The target is MraZ, a bacterial transcriptional regulator. The site is formed largely by helices, with neighbouring loops and strands, and it mixes hydrophobic side chains with charged ones. The binder is a nanobody (VHH) of 112 residues. All structures and binding effects described here are computed, and none is measured.

Target sequence: MFLGTHEHTIDEKGRLAIPARFRAELAGGMVVTRGFDRCLLIFPLPFWSDLTRRVSALSLTDEDARMLRRLLFANASEQEMDRQGRILLPQSLRENVDLADQAVVVGLDTFIEVWAPDRWREIEERLASQGPRFDEQMRKLGI

Starting nanobody: EVQLVESGGGLVQAGGSLRLSCVASGITYSLDFMAWYRQPPGNERDWVATIFGDDTFYADSVKGRFTVSRDNAKNTLYLQMNSLEPEDTATYYCWDLFGDIWGQGTLVTVSS

Computed backbone of the complex, before any changes:
């Protein structure tokens, strides 16, 4: 379970420290890939393996199923933490999402997002503007 | 707890249209990796469509007739089904790829 928002630096070699509370679930390895909304995604390796099995079961005769598999696998990079709990973010991935020397690491229960700070600020602003609507939606769901 | 609830199914004549909805319940929920599957009577679940970020993907059997979309403000995934055929008869399920969570399904019956 990955929770919360963590601000970390990326060093000049492109290494990002994994938040200490996330490290136990990532100790067996992880996959870093390009996400949606201009962020990176980090999956624990067991989760990634289950995800790829589900996607690989799609028909090879469907053109879009083949394209979906290319999008998932072509941008993926398997990583392991070093002794200081850091991973190398490949330069191409960092450039795709405008990561420089600062990152916002966001836990989303089963996976992690990594954002450039100014892009995460845009997301935070959107979330804040939707607060009253979120409360209303929760009441409609009986919560 | 995150739950998915499908709705919008029903009986429709061939050539008709339906729009299915899948409402996600939870405090924080991402609709960036969502899919529709369908299970015809007596058969296995078949993939129908996937949203992957800003991209959409369709099974060849529904491409051009079905459109998947989302409304993040309402935490709702949609499947617009046009030009329905009797072979589209199935229980339709939405699926959250990240949470590996399935909805309860909504039945679509297309009569000839």
């Amino acid at each position: 379970m990955f929770l919360g928002t963590h601000e970390h630096t990326i060093d000049e070699k492109g290494r990002l420290a994994i938040p200490a509370r996330f490290r136990a679930e990532l100790a067996g390895g992880m996959v870093v890939t390009r996400g949606f909304d201009r962020c990176l995604l980090i999956f624990p390796l067991p989760f990634w393996s289950d995800l790829t099995r589900r996607v690989s079961a799609l028909s090879l005769t469907d053109e879009d199923a083949r394209m979906l598999r290319r999008l998932l696998f072509a941008n993926a990079s398997e990583q392991e933490m070093d002794r200081q709990g850091r991973i190398l973010l490949p330069q191409s991935l960092r450039e795709n999402v405008d990561l420089a020397d600062q990152a916002v690491v966001v836990g989303l229960d089963t996976f992690i997002e990594v954002w450039a700070p100014d892009r995460w600020r845009e997301i935070e602003e959107r979330l804040a503007s939707q607060g009253p609507r979120f409360d209303e939606q929760m009441r409609k769901l009986g919560i | 707890e995150v739950q998915l609830v499908e709705s919008g199914g029903g009986l429709v004549q061939a050539g008709g249209s339906l729009r299915l909805s899948c409402v996600a319940s939870g405090i924080t929920y991402s609709l960036d990796f969502m899919a529709w599957y369908r299970q015809p009577p007596g058969n296995e679940r078949d993939w129908v469509a996937t949203i992957f970020g800003d991209d959409t993907f369709y099974a060849d059997s529904v491409k051009g007739r079905f459109t998947v979309s989302r409304d993040n403000a309402k935490n709702t995934l949609y499947l617009q089904m046009n030009s329905l055929e009797p072979e589209d008869t199935a229980t339709y399920y939405c699926w959250d790829l990240f949470g590996d969570i399935w909805g309860q399904g909504t039945l679509v019956t297309v009569s000839s």

Numbering runs sequentially along each chain rather than by an antibody scheme. At the start, the nanobody's CDR3 lies against target F47, L51 and R54, its CDR2 against L68 and L71, and its CDR1 against F36. Its framework meets the target around D62 and D64. Every edit is made in the nanobody, and each step is compared with the parent sequence, the best design up to that point.

## Step 1: D32N and W95D

D32N with W95D is expected to improve binding greatly. In CDR1, D32 rests against target F36 but lies close to the like charge of target D37. Asparagine keeps the contact and removes the charge. In CDR3, W95 lies against target R54, and aspartate forms a salt bridge with it instead. Nanobody Y29 and F33 also gain contacts, with target L108 and L51 respectively. Both edits make electrostatic sense, but their shares cannot be separated. Both enter the parent sequence.

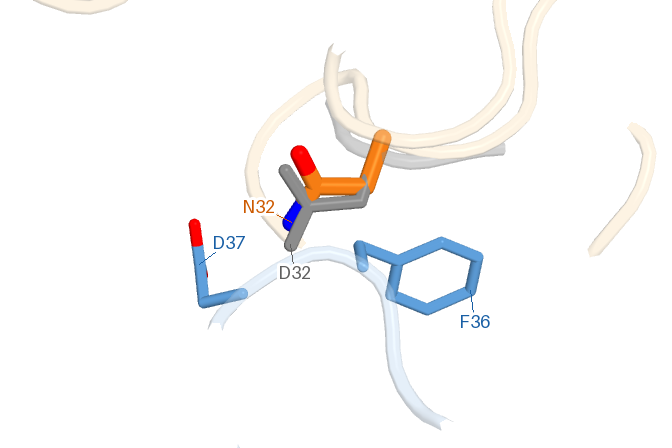
D32N beside target F36 and D37, with the old side chain in gray, the new one in orange and target residues in blue. Only one of the repeated predictions is pictured each time, with dashes for its possible hydrogen bonds; only those that persist from model to model count as bonds in the text.

## Step 2: I27L and F33P

One would expect the I27L and F33P variant to bind more weakly than the parent sequence. Both positions are in CDR1. I27 has no stable contact, and leucine only grazes target Q137. F33 touches target F36 and L51, whereas proline reaches only F36. Proline's smaller surface and constrained backbone may explain the loss, despite a few new contacts elsewhere. The parent sequence stays.

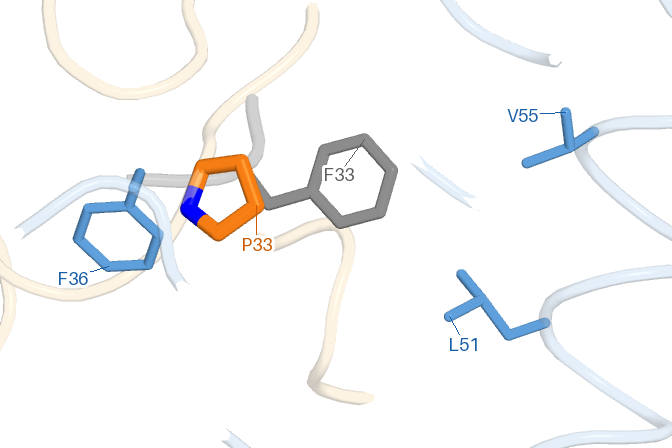
F33P with target F36, L51 and V55.

## Step 3: Y29I, Y58N and D96F

When it comes to Y29I, Y58N and D96F, predicted binding gets much worse. In the parent sequence, Y29 of CDR1 lies against target L108, F111 and E113, and hydrogen-bonds to E113, which an isoleucine side chain cannot do. Y58 of CDR2 makes a backbone hydrogen bond to target D64, and D96 of CDR3 only brushes R54. The variant cannot be placed reliably on the target, so its contacts are unknown. None of the edits is kept.

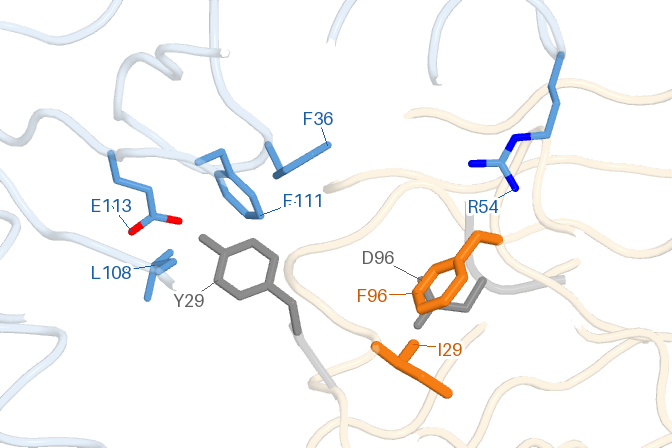
Y29I and D96F laid onto the parent's pose, with target F36, R54, L108, F111 and E113.

## Step 4: I27D and D96Y

Here I27D and D96Y are examined. Predicted binding is diminished by them. In CDR1, aspartate faintly touches target L141, where isoleucine has no lasting contact. In CDR3, tyrosine skims target R54 just as aspartate does. These marginal contacts do not explain the decline, and the parent sequence stands.

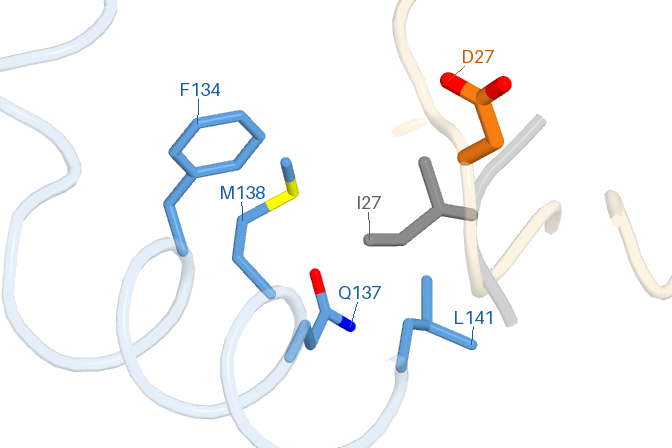
I27D with target F134, Q137, M138 and L141.

## Step 5: G53K and Y58A

G53K with Y58A is expected to weaken binding sharply. Both are CDR2 edits, and the variant finds no dependable pose. G53 just reaches target F36, so a long, charged lysine may be hard to accommodate. Y58 bonds to target D64 through the backbone, which alanine could also do, although the missing ring might have supported the local structure. Both edits are discarded.

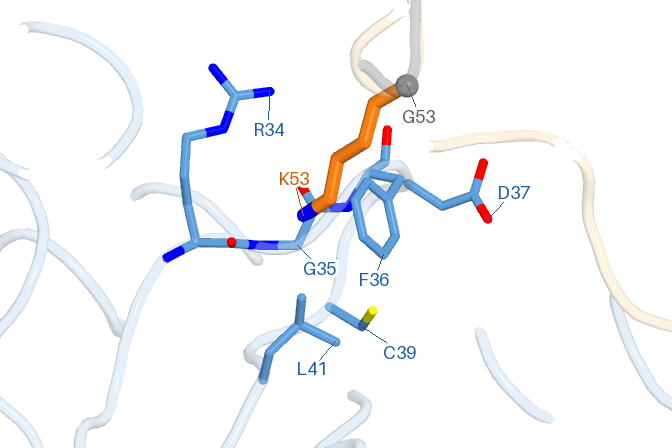
G53K laid onto the parent's pose, with target R34, G35, F36, D37, C39 and L41.

## Step 6: Y29N and D55S

One would expect the Y29N and D55S variant to bind far more weakly than the parent sequence. Asparagine can hydrogen-bond, but it lacks the reach and surface that CDR1's Y29 offers to target L108, F111 and E113. D55 in CDR2 is only at the fringe of target L71. The variant's placement is too uncertain to tell which edit matters, and neither is carried forward.

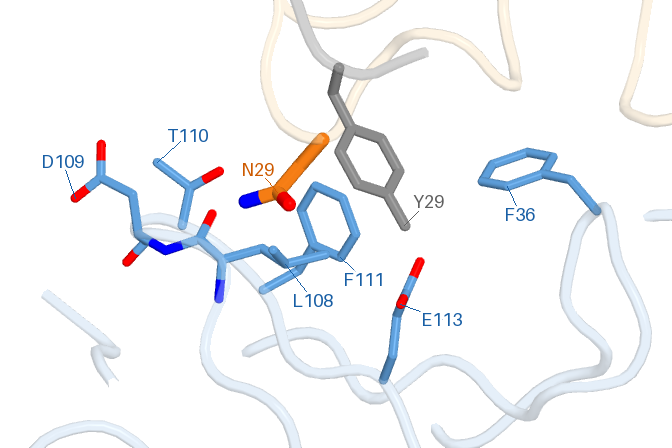
Y29N laid onto the parent's pose, with target F36, L108, D109, T110, F111 and E113.

## Step 7: N32D and L97F

With N32D and L97F, predicted binding gets much worse. Position 32 still touches target F36, but is negative again. In CDR3, L97 lies against target R54 and makes a backbone hydrogen bond to it. Phenylalanine instead meets L51, V55 and L68, and the pose shifts. Nanobody Y29, F33 and F52 each lose a contact, and its D54 comes near the like charge of target D37. The larger ring may displace the nanobody, and the restored charge may add to the cost. The parent sequence is retained.

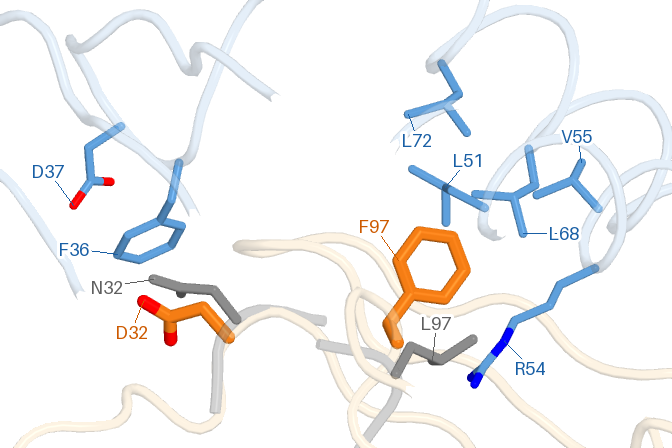
L97F and N32D with target F36, D37, L51, R54, V55, L68 and L72.

## Step 8: T28F, L97I and F98L

Here T28F, L97I and F98L are examined. Predicted binding is enhanced by them. In CDR1, T28 has no consistent partner, while phenylalanine reaches target F134. In CDR3, isoleucine at 97 preserves the backbone hydrogen bond to target R54. Leucine at 98 touches the same hydrophobic pocket as phenylalanine, formed by target F36, F43, F47, L51 and F111, so an aromatic ring appears unnecessary there. Nanobody N32 also gains a hydrogen bond to target D37. No single edit can take the credit, and all three join the parent sequence.

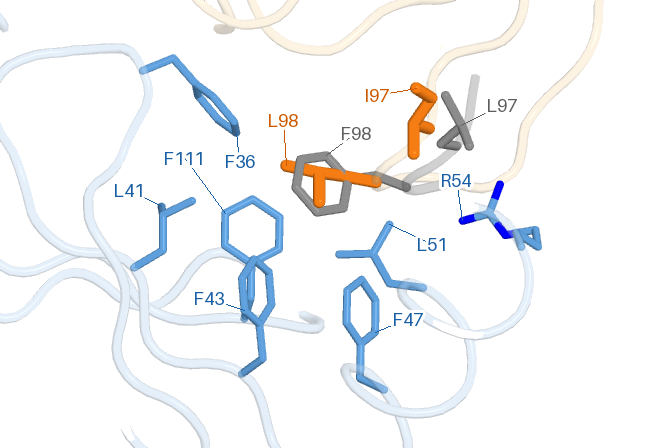
F98L and L97I with target F36, L41, F43, F47, L51, R54 and F111.

## Step 9: F57V and L98Y

F57V with L98Y is expected to weaken binding severely, and no reliable pose emerges. F57 of CDR2 spreads across target D64, M67, L68 and L71, more than a valine is likely to cover. Tyrosine at 98 would bring a hydroxyl into the hydrophobic pocket. Since phenylalanine fits there, the hydroxyl is a likelier problem than the ring. Either edit could be responsible, and both are dropped.

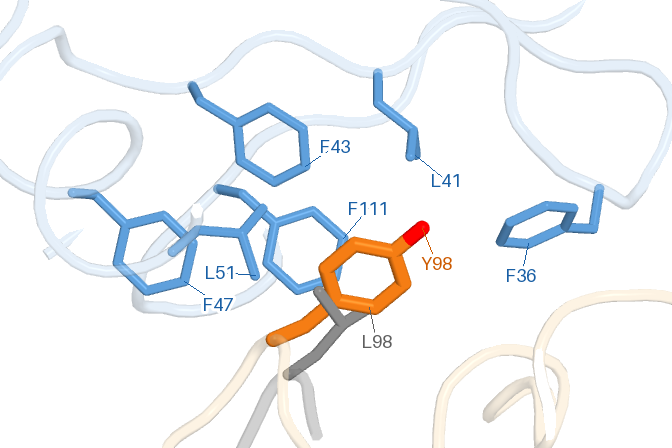
L98Y with target F36, L41, F43, F47, L51 and F111.

## Step 10: F57P and I97V

One would expect the F57P and I97V variant to bind much more weakly than the parent sequence. Proline removes the ring covering target M67, L68 and L71 and may distort the CDR2 backbone. Valine is a milder change that could in principle keep I97's backbone bond to target R54, but the pose is too uncertain to check. The parent sequence is unchanged.

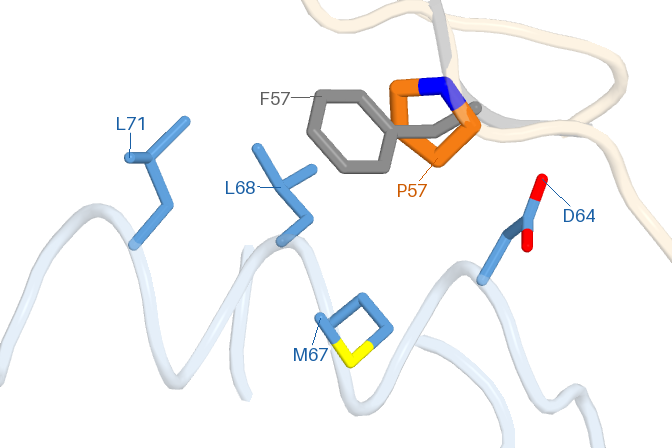
F57P laid onto the parent's pose, with target D64, M67, L68 and L71.

## Step 11: Y29A and D95W

When it comes to Y29A and D95W, predicted binding gets better. In the current parent sequence, neither Y29 nor D95 holds a stable target contact any longer. Alanine makes none either, while tryptophan settles against target R54, plausibly because a broad aromatic face suits arginine. Nanobody L98 gains a backbone hydrogen bond to R54, and F28 loses its contact with target F134. A residue's value evidently can depend on the sequence around it. Both edits pass into the parent sequence.

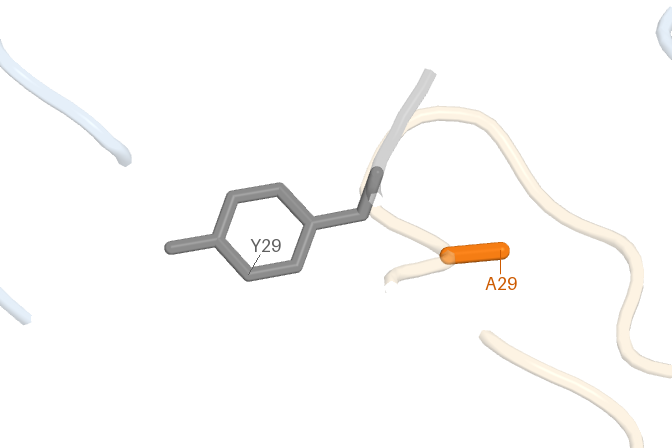
Y29A, with the earlier binder laid onto the new pose and no target residue close enough to draw.

## Step 12: L98A and D100N

Here L98A and D100N, both in CDR3, are examined. Predicted binding is greatly diminished by them. Of leucine's pocket partners, alanine keeps only target F111, and its backbone bonds to T110 instead of R54. Asparagine at 100 touches target F47 but trades aspartate's salt bridge with R54 for a hydrogen bond. Nanobody I97 loses its bond to R54 too, and the framework loses contacts. An underfilled pocket and a looser hold on R54 probably both contribute. Neither edit is kept.

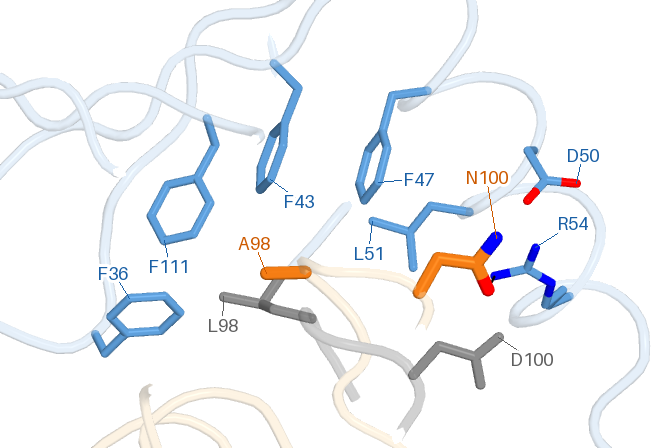
L98A and D100N with target F36, F43, F47, D50, L51, R54 and F111.

## Step 13: F28T, F52M and T56I

F28T, F52M and T56I together are expected to weaken binding. In CDR1, threonine touches target L108 where F28 has no firm contact. In CDR2, methionine at 52 keeps target F36, L71 and L72 but exchanges G35 for L68, and isoleucine at 56 loses threonine's faint contact with D64. Framework W47 and D60 also lose interactions with target D64 and D62, respectively. A flexible methionine may seat CDR2 less firmly than a ring, though the cause is not isolated. The parent sequence stays.

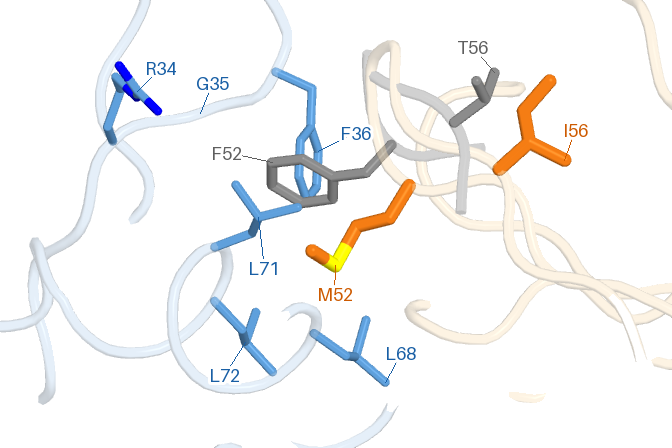
F52M and T56I with target R34, G35, F36, L68, L71 and L72.

## Step 14: I97V and L98R

One would expect the I97V and L98R variant to bind far more weakly than the parent sequence. Valine only grazes target F47 and L51, and arginine retains just F111 of the pocket. Both backbone bonds from these CDR3 positions to target R54 disappear. A positive charge is probably ill suited to a hydrophobic pocket beside another arginine. Both edits are set aside.

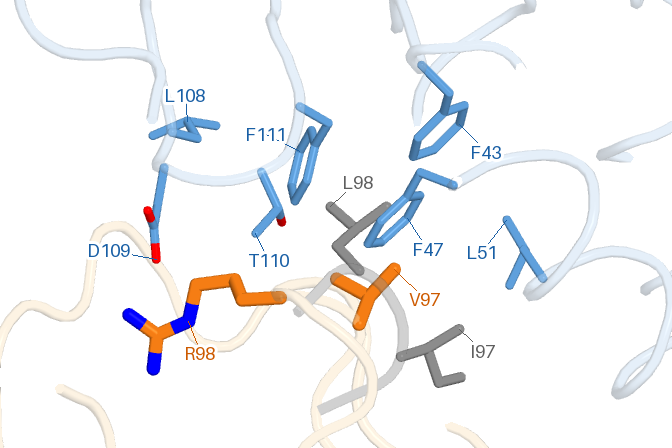
L98R and I97V, with the earlier binder laid onto the new pose, among target F43, F47, L51, L108, D109, T110 and F111.

## Step 15: W95D and D100Y

With W95D and D100Y, predicted binding gets worse. Aspartate at 95 replaces tryptophan's contact with target R54 by a salt bridge. Tyrosine at 100 gives up the existing bridge, lying instead against target F47 and D50 and hydrogen-bonding to the backbone of F47 and L51. Nanobody L98 also loses its bond to R54. Moving the negative charge along CDR3 seems not to replace the combined hold of W95 and D100. The parent sequence stands.

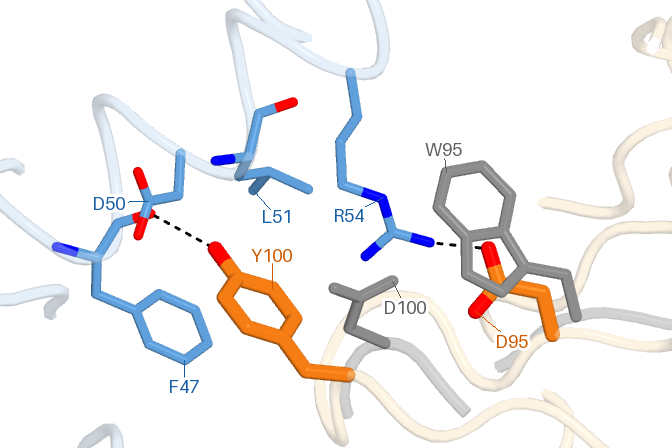
D100Y and W95D with target F47, D50, L51 and R54.

## Step 16: F28N, F33Y and F52M

Here F28N, F33Y and F52M are examined. Predicted binding is strongly diminished by them. In CDR1, asparagine at 28 adds only a glancing contact with target L108. Tyrosine at 33 stays against target F36 and hydrogen-bonds to its backbone, but loses L72. In CDR2, methionine gains target L68 while losing G35 and L71. Nanobody L98 also parts from F36. The new hydrogen bond apparently cannot offset the disturbed hydrophobic packing, and none of the edits is adopted.

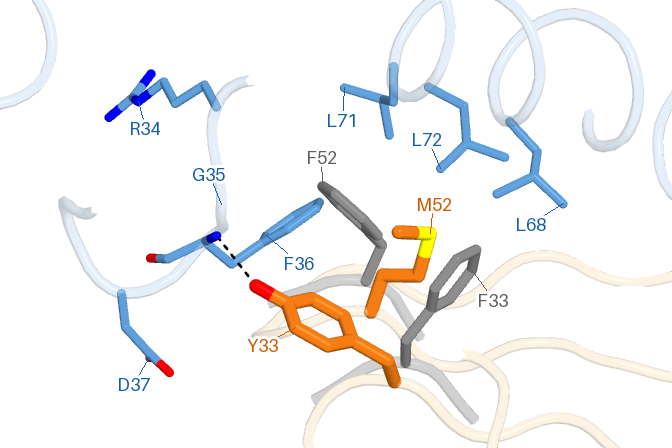
F52M and F33Y with target R34, G35, F36, D37, L68, L71 and L72.

## What the predictions favor

The best design is the one from step 11, which differs from the start by T28F, Y29A, D32N, L97I and F98L. It is predicted to bind far better than the starting nanobody, with moderate confidence in the modelled interface.

Final nanobody: EVQLVESGGGLVQAGGSLRLSCVASGIFASLNFMAWYRQPPGNERDWVATIFGDDTFYADSVKGRFTVSRDNAKNTLYLQMNSLEPEDTATYYCWDILGDIWGQGTLVTVSS

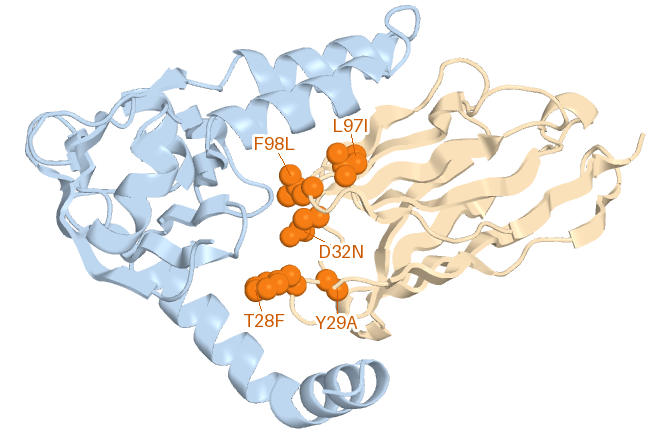
The whole final complex, with the target in pale blue, the nanobody in pale orange and the side chains that differ from the start as orange spheres.

Because edits always came in groups, preferences at single positions are inferences. In CDR3, the predictions favor leucine or phenylalanine at 98, filling the pocket of target F36, F43, F47, L51 and F111. They also favor surrounding target R54 with tryptophan at 95, aspartate at 100 and backbone hydrogen bonds from 97 and 98, with isoleucine or leucine at 97.

Elsewhere, they favor phenylalanines at nanobody positions 33, 52 and 57, covering target F36, M67, L68, L71 and L72, and a neutral asparagine at 32 near target D37. Nanobody W47, Y58, D60 and K63 hold the region around target D62 and D64, while position 29 needs no large side chain in the final pose.

The predictions argue against a tiny, hydroxyl-bearing or charged residue at 98, phenylalanine or valine at 97, and loss of the charge at 100. They also disfavor a negative charge at 32 and smaller, more flexible or more polar replacements for the phenylalanines at 33, 52 and 57.